# Fitting a helical minibinder to a subtilisin inhibitor-like protein

The surface this binder covers is made of a loop rich in aromatic and leucine side chains, a neighboring strand, and a glutamate on a nearby helix. It belongs to a subtilisin inhibitor-like protein from Actinoplanes regularis.

Target sequence: MLFRVRTSLTAGAAILATASSAAAAGGETARAPVTGSRLTLAHVAEGGPATEVSLTCDPDGGRHPKPAQACAELARVGADPAKLKPADRYCFLLYQPVTARLSGVWRGRAVKWAHQYGNNCEMNRATGVLFDF

Starting binder, 82 residues: MSSREKLEELYEEIIEEFSKSKDYILLQAASAIKFLLFKLEEGASLEELKEMVEEGLAQYEPFLSPKNREYLKKIKEILDEN

Predicted starting complex, target first:
């Protein structure tokens, strides 16, 4: 099956996520266990769309499409995506840079990571399910 | 000239030809060169770039336009000089 190249003529997606996180203080919450995690994952195409999801671990959840798999991969590499092993496949040589970002709290510790890839295929080859959204 | 400089020069040649011909298919070759330059900035070796070109483009080579096939040959020659 031939690899398809998509050329997107995008007039930049307007990302109007003003982070008005006026979190209403609702209901009593127990002190979170130290082992829990709350993360934000995003990828942003140069001059193009940005996509962002939440991921929680222990328990696994959030808006990530496969939270259990994503949490398992992070556990395997200590929440350091640079330690993931790229899949053994080839990407078409189309230059469309994309930046992946991971931030938040992993098992009680703050984490912050970002890396720029030459295209979306290279990001997905390097990170697998983690940024597959 | 270094391989990087030769790739940059070829990129500019392609962009100049595109500006005259308005043949948008040429942007595929230009984009491939930009990708290779990006990998050089990341520290990829010339041997790694050769593998990317040979394996990442080999399945599409028979479907390239005649002009893009010429540019692919020039890219391979630049990388084969070491």
């Amino acid at each position: 099956m031939l690899f398809r190249v998509r050329t997107s003529l995008t007039a930049g997606a307007a990302i109007l996520a003003t982070a008005s996180s006026a979190a209403a203080a609702g209901g009593e919450t127990a002190r979170a266990p130290v082992t829990g995690s709350r993360l934000t994952l995003a990828h942003v195409a140069e001059g193009g769309p940005a996509t962002e999801v939440s991921l929680t671990c222990d328990p696994d959840g959030g808006r990530h499409p496969k939270p259990a798999q994503a949490c398992a991969e992070l556990a395997r590499v200590g929440a350091d995506p640079a330690k993931l092993k790229p899949a053994d496949r080839y990407c078409f040589l189309l230059y469309q840079p994309v930046t992946a970002r991971l931030s938040g709290v992993w098992r009680g510790r703050a984490v912050k990571w970002a890396h720029q890839y030459g295209n979306n295929c290279e990001m997905n080859r390097a990170t697998g399910v983690l940024f597959d959204f | 000239m270094s391989s990087r400089e030769k790739l940059e020069e070829l990129y500019e040649e392609i962009i100049e030809e595109f500006s005259k011909s308005k043949d948008y298919i040429l942007l595929q070759a230009a984009s491939a060169i930009k990708f290779l330059l990006f990998k050089l900035e990341e520290g990829a070796s010339l041997e790694e770039l050769k593998e990317m070109v040979e394996e990442g483009l080999a399945q599409y080579e028979p479907f390239l336009s005649p002009k893009n096939r010429e540019y692919l040959k020039k890219i391979k020659e630049i990388l084969d000089e070491n």

All structures and outcomes here come from computation, and none has been checked in the laboratory.

The binder's second helix supplies most of the starting interface. Ser31 hydrogen-bonds to the target's backbone, Lys34, Phe35 and Phe38 gather around target Tyr95, and Lys39 forms a salt bridge with target Glu122. The third helix covers target Tyr90, Phe92 and Leu93.

Each mutant is compared with the reference, meaning the best design so far. Every swap is in the binder, and residues numbered 90 or above belong to the target.

## 1. What happens with histidine in place of Lys34 and tryptophan in place of Phe38?

Prediction: The pair is strongly disfavored by the calculation. Both original residues rest against target Tyr95, and Phe38 also covers Gln116 through Gly118. The mutant cannot be placed reliably, and neither swap can be blamed separately.

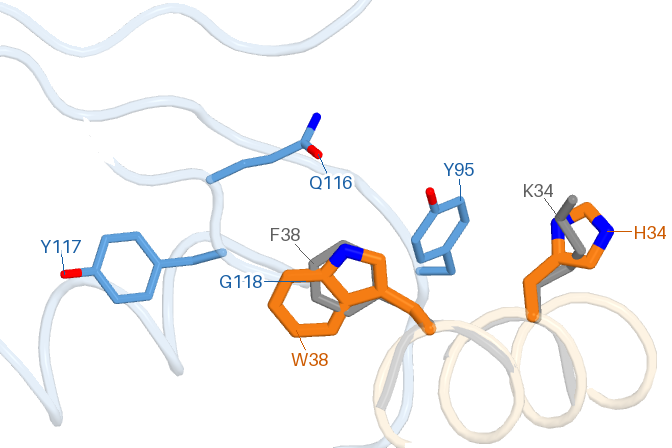
Histidine in place of Lys34 and tryptophan in place of Phe38 are laid onto the reference pose, with old side chains gray, new ones orange, and target Tyr95 and Gln116 through Gly118 blue. These views use one predicted model apiece and draw its polar contacts as dashes; a bond that most other predictions lack is treated as absent in the text.

## 2. What does phenylalanine in place of Tyr60 do?

Prediction: The swap is tolerated, with essentially no change, so the reference stays. Either ring lies against target Phe92, suggesting that the hydroxyl is dispensable. Elsewhere, binder Ala32 gains contact with Leu93 while Leu57 leaves Phe92.

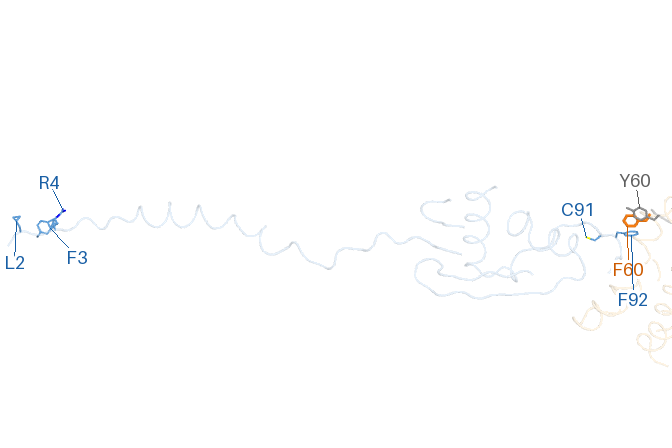
Phenylalanine in place of Tyr60 appears with target Cys91 and Phe92.

## 3. How about glutamate in place of Ser31, with phenylalanine in place of Tyr60?

Prediction: This combination is very damaging. No dependable binding arrangement emerges. Since the ring swap alone is tolerated, suspicion falls on glutamate, which may be too long to reproduce serine's hydrogen bond to the backbone of target Tyr95.

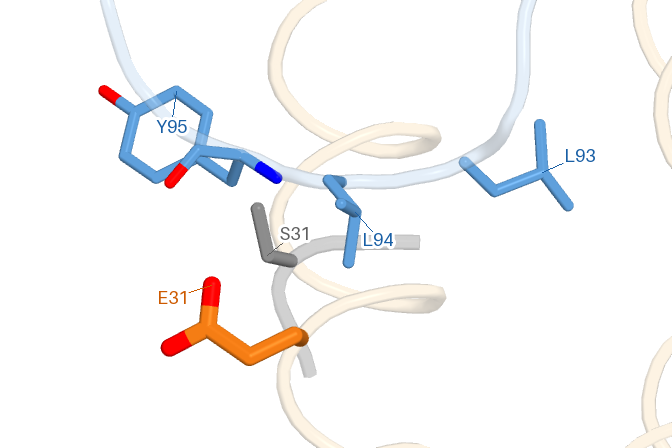
Glutamate in place of Ser31 is shown with target Leu93, Leu94 and Tyr95.

## 4. What follows from threonine in place of Glu42?

Prediction: The calculation disfavors it. Glu42, on the second helix, only grazes target His115 and Gln116, yet the mutant's position becomes uncertain. Such light contacts explain little, though threonine's lower preference for helices may contribute.

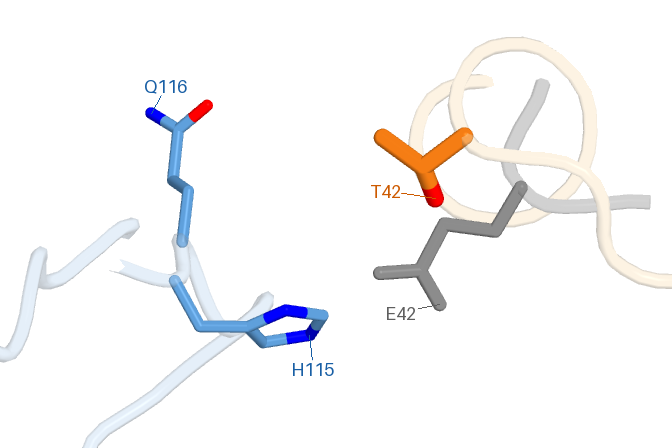
Threonine in place of Glu42 appears with target His115 and Gln116.

## 5. What about tyrosine in place of both Phe35 and Phe63?

Prediction: Together they are damaging. Phe35 sits among target Leu93, Tyr95, Gly118 and Glu122, whereas Phe63, on the third helix, has no lasting target contact. The model finds no convincing fit, and either added hydroxyl could be responsible.

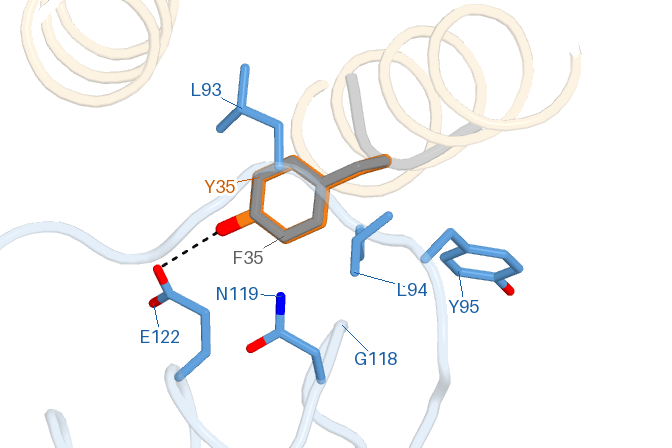
Tyrosine in place of Phe35 is drawn with target Leu93, Tyr95 and Glu122.

## 6. How does asparagine in place of Phe35 fare alongside phenylalanine in place of Tyr60?

Prediction: The mutant is heavily disfavored. It has no well-defined position on the target. With the swap at 60 tolerated alone, the likely cause is losing the large nonpolar ring that meets target Leu93 and Tyr95.

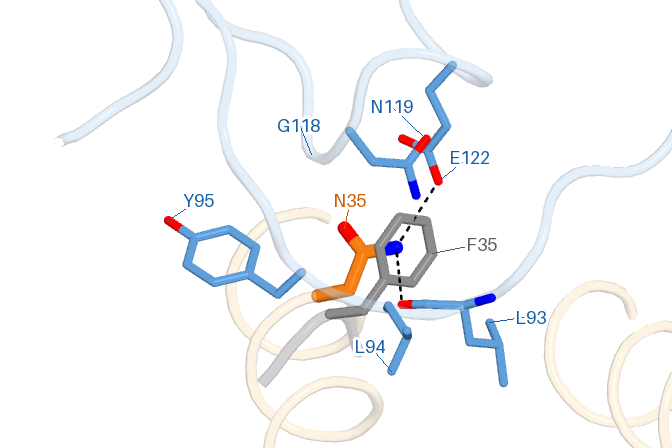
Asparagine in place of Phe35 is shown with target Leu93, Tyr95 and Glu122.

## 7. What comes of phenylalanine in place of Leu64?

Prediction: The calculation favors this swap, and the mutant becomes the reference. Neither side chain at this loop position steadily touches the target, so the contacts leave the gain unexplained. The larger ring might help settle the binder's own fold.

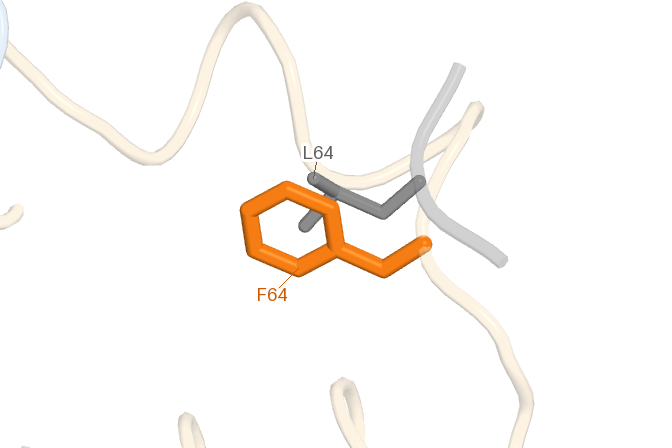
Phenylalanine in place of Leu64 is shown with no target residue near enough to draw.

## 8. What changes with threonine in place of Glu55?

Prediction: The swap is damaging. Both residues reach target Tyr90 from the third helix, but binder Leu36 loses contact with Leu93. A short, branched side chain may shift how the helices meet the loop.

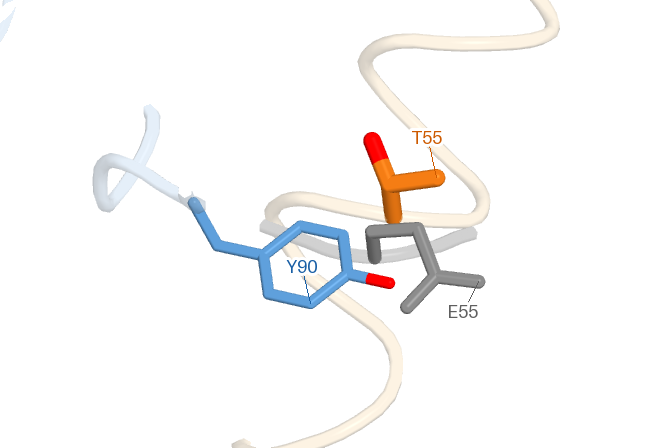
Threonine in place of Glu55 appears beside target Tyr90.

## 9. How does glutamine in place of Phe38 compare?

Prediction: It is strongly disfavored. Phenylalanine spans target Tyr95, Gln116, Tyr117 and Gly118, while the mutant cannot be docked with confidence. A flexible, polar amide is probably a poor substitute for a flat ring bridging loop and strand.

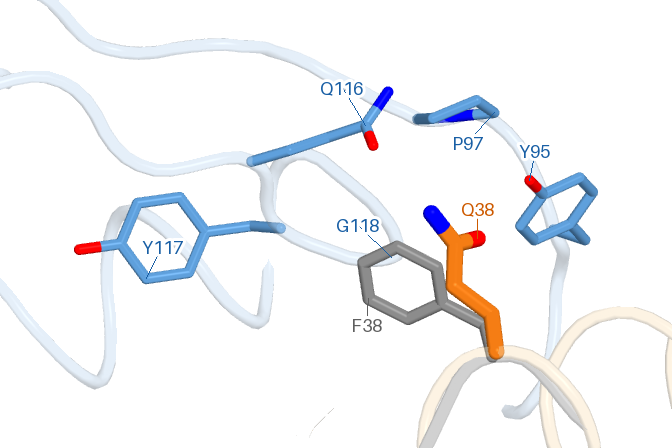
Glutamine in place of Phe38 is laid onto the reference pose near target Tyr95, Gln116 and Tyr117.

## 10. What does tyrosine in place of Phe35 do alone?

Prediction: The calculation disfavors it. Tyrosine keeps the old contacts, adds target Leu94 and Tyr95, and hydrogen-bonds to Glu122. However, although binder Ala32 gains Leu93, Leu36 and Leu57 lose it, and Leu57 also leaves Phe92. Accommodating the hydroxyl may cost more in surrounding packing than its bond returns.

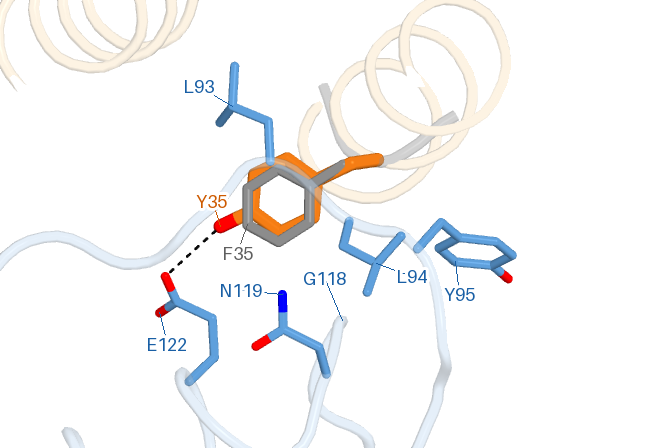
Tyrosine in place of Phe35 appears with target Leu93, Leu94, Tyr95 and Glu122.

## 11. What about glutamine in place of Glu42, with phenylalanine in place of Tyr60?

Prediction: The pair is advantageous, and both swaps enter the reference. Where glutamate merely brushes the strand, Gln42 hydrogen-bonds to the backbone of target Gln116, plausibly because an amide can donate a hydrogen bond and a carboxylate cannot. Phe60 keeps Phe92 and adds Cys91, while binder Leu36 and Leu57 lose their loop contacts. Glutamine is not tested alone, so the credit stays with the pair.

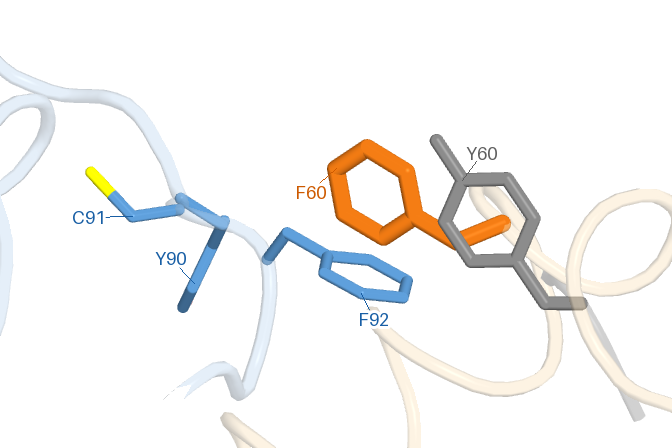
Phenylalanine in place of Tyr60 is drawn with target Tyr90, Cys91 and Phe92.

## 12. What happens with aspartate in place of Ser31 and methionine in place of Ala32?

Prediction: These swaps are severely damaging. In the reference, Ser31 bonds to the backbone of target Tyr95 and Ala32 nestles against Leu93. The mutant has no trustworthy placement, perhaps because of added charge, added bulk or both.

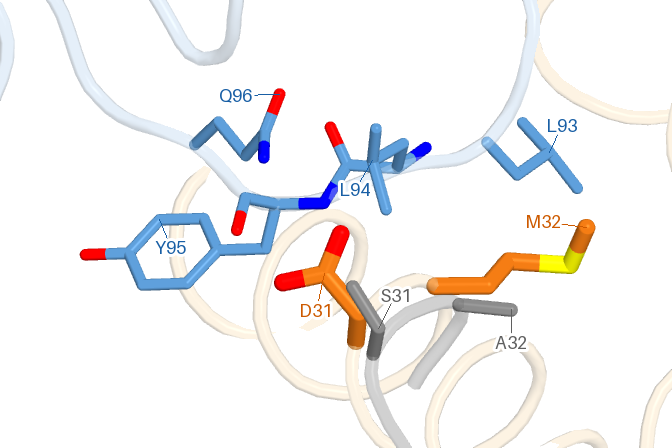
Aspartate in place of Ser31 and methionine in place of Ala32 are laid onto the reference pose beside target Leu93 through Gln96.

## 13. What is the effect of tyrosine in place of Asn68?

Prediction: Strongly favored by the calculation, this mutant becomes the reference. Asn68, on the fourth helix, makes no consistent target contact, and tyrosine only skims Leu93. However, a hydrogen bond appears between the backbones of binder Ala32 and target Leu93. The benefit may therefore be indirect, with the ring helping to seat the loop against the second helix.

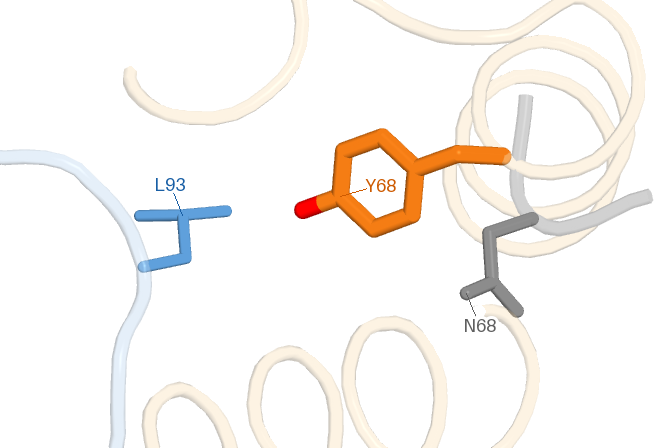
Tyrosine in place of Asn68 is shown with target Leu93.

## 14. How does lysine in place of Ala32 fare?

Prediction: It is very damaging. Lysine still touches target Leu93, but the backbone hydrogen bond disappears. Binder Met52 picks up Leu93, while Phe64 loses the contact with Phe92 that it makes in the current reference. The long, charged side chain probably holds the two backbones apart.

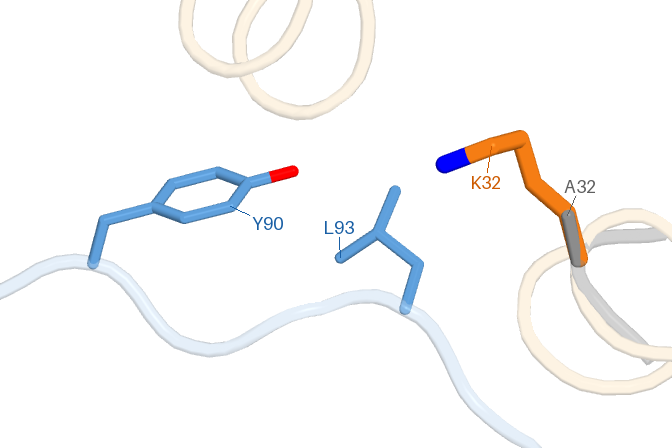
Lysine in place of Ala32 appears with target Tyr90 and Leu93.

## 15. What comes of threonine in place of Ser31 and glutamate in place of Tyr68?

Prediction: The calculation disfavors the pair by a wide margin. Threonine preserves the bond to target Tyr95 and adds contact with Leu94, but Glu68 loses the light touch on Leu93, and binder Phe64 leaves Phe92. Removing the helpful tyrosine is a plausible cause, although threonine may contribute.

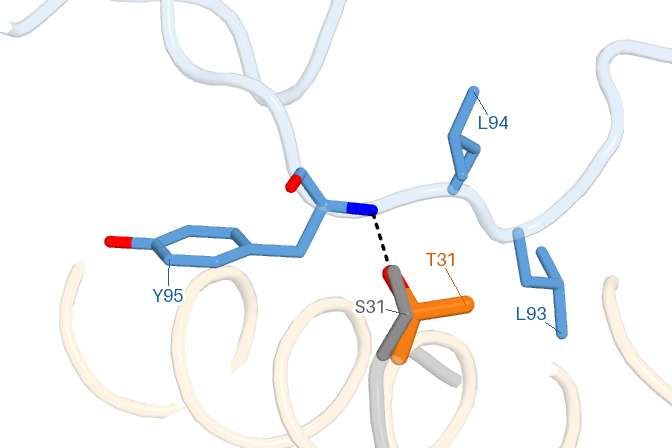
Threonine in place of Ser31 is drawn with target Leu93, Leu94 and Tyr95.

## 16. What does asparagine in place of Phe35 do alone?

Prediction: This swap is strongly disfavored. Asparagine stays against target Leu93, Leu94 and Tyr95 and hydrogen-bonds to Glu122 and the Leu94 backbone, while binder Met52 gains Leu93. The ring's packing against Gly118 and Glu122 is lost. Polar groups must shed water to bond at an interface, which may be why the new bonds fail to compensate.

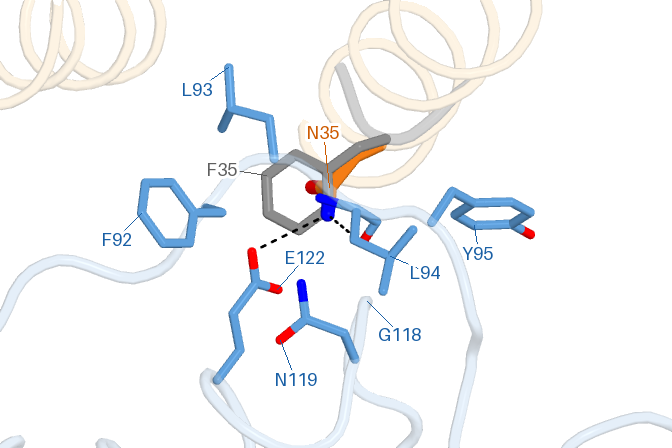
Asparagine in place of Phe35 appears with target Leu94, Gly118 and Glu122.

## 17. How does aspartate in place of Phe35 compare?

Prediction: Aspartate is damaging. It keeps the contacts from target Leu93 through Tyr95 and bonds to the Leu94 backbone, but misses Gly118 and Glu122, and binder Ala32 loses its backbone bond. Reduced nonpolar coverage again seems the likely cost. The contacts do not explain why aspartate does less harm than asparagine.

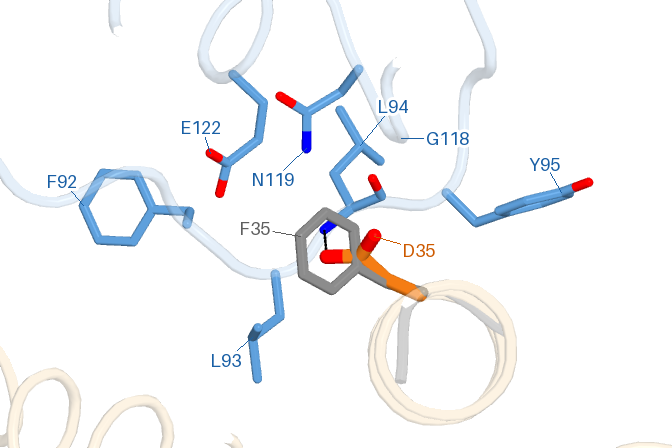
Aspartate in place of Phe35 is shown with target Leu93, Leu94 and Glu122.

## 18. What follows from threonine in place of Phe38?

Prediction: The calculation heavily disfavors it. Without the ring across target Tyr95 and Gln116 through Gly118, the binder's placement is unresolved. Threonine, like glutamine, presumably lacks the broad, flat face that suits this patch.

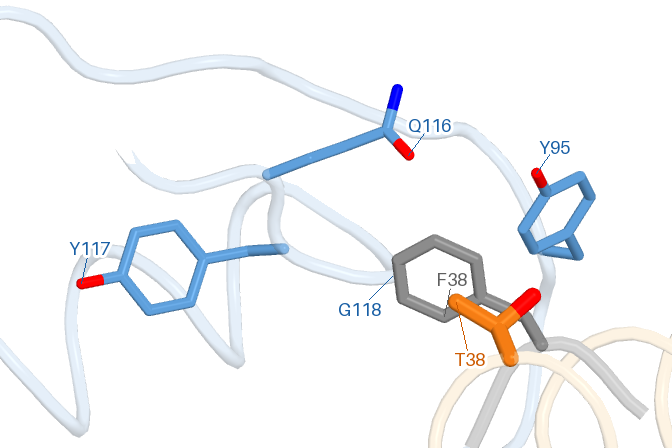
Threonine in place of Phe38 is drawn with target Tyr95, Gln116, Tyr117 and Gly118.

## What does this target want from a binder?

The best design overall is mutant 13, which the calculation strongly favors over the start and models with a confident interface. It carries glutamine in place of Glu42, phenylalanine in place of both Tyr60 and Leu64, and tyrosine in place of Asn68.

Final binder: MSSREKLEELYEEIIEEFSKSKDYILLQAASAIKFLLFKLEQGASLEELKEMVEEGLAQFEPFFSPKYREYLKKIKEILDEN

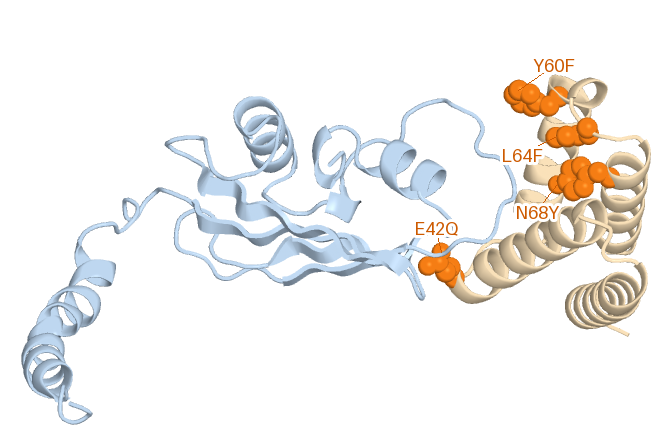
The whole final complex shows the target in pale blue and the binder in pale orange, with side chains that differ from the start as orange spheres.

The predictions favor an interface centered on the binder's second helix, with phenylalanines at 35 and 38 covering the surface around target Tyr95 and Gly118. Small residues at 31 and 32 appear to let the helix hydrogen-bond to the loop's backbone. Farther along, Lys39 pairs with target Glu122, and the neutral amide of Gln42 reaches the backbone of Gln116.

Around that center, they favor keeping Glu55 against target Tyr90 and placing aromatic rings at 60, 64 and 68. In the final model, Phe60 and Phe64 both meet target Phe92, while Tyr68 lies at the fringe of Leu93.

The predictions argue against tyrosine or small polar residues at 35, glutamine or threonine at 38, lysine at 32, and threonine at 42 or 55. Replacing Ser31 also looks risky, though that evidence comes only from paired swaps. At position 35 especially, preserving the phenylalanine's fit is expected to matter more than adding hydrogen bonds.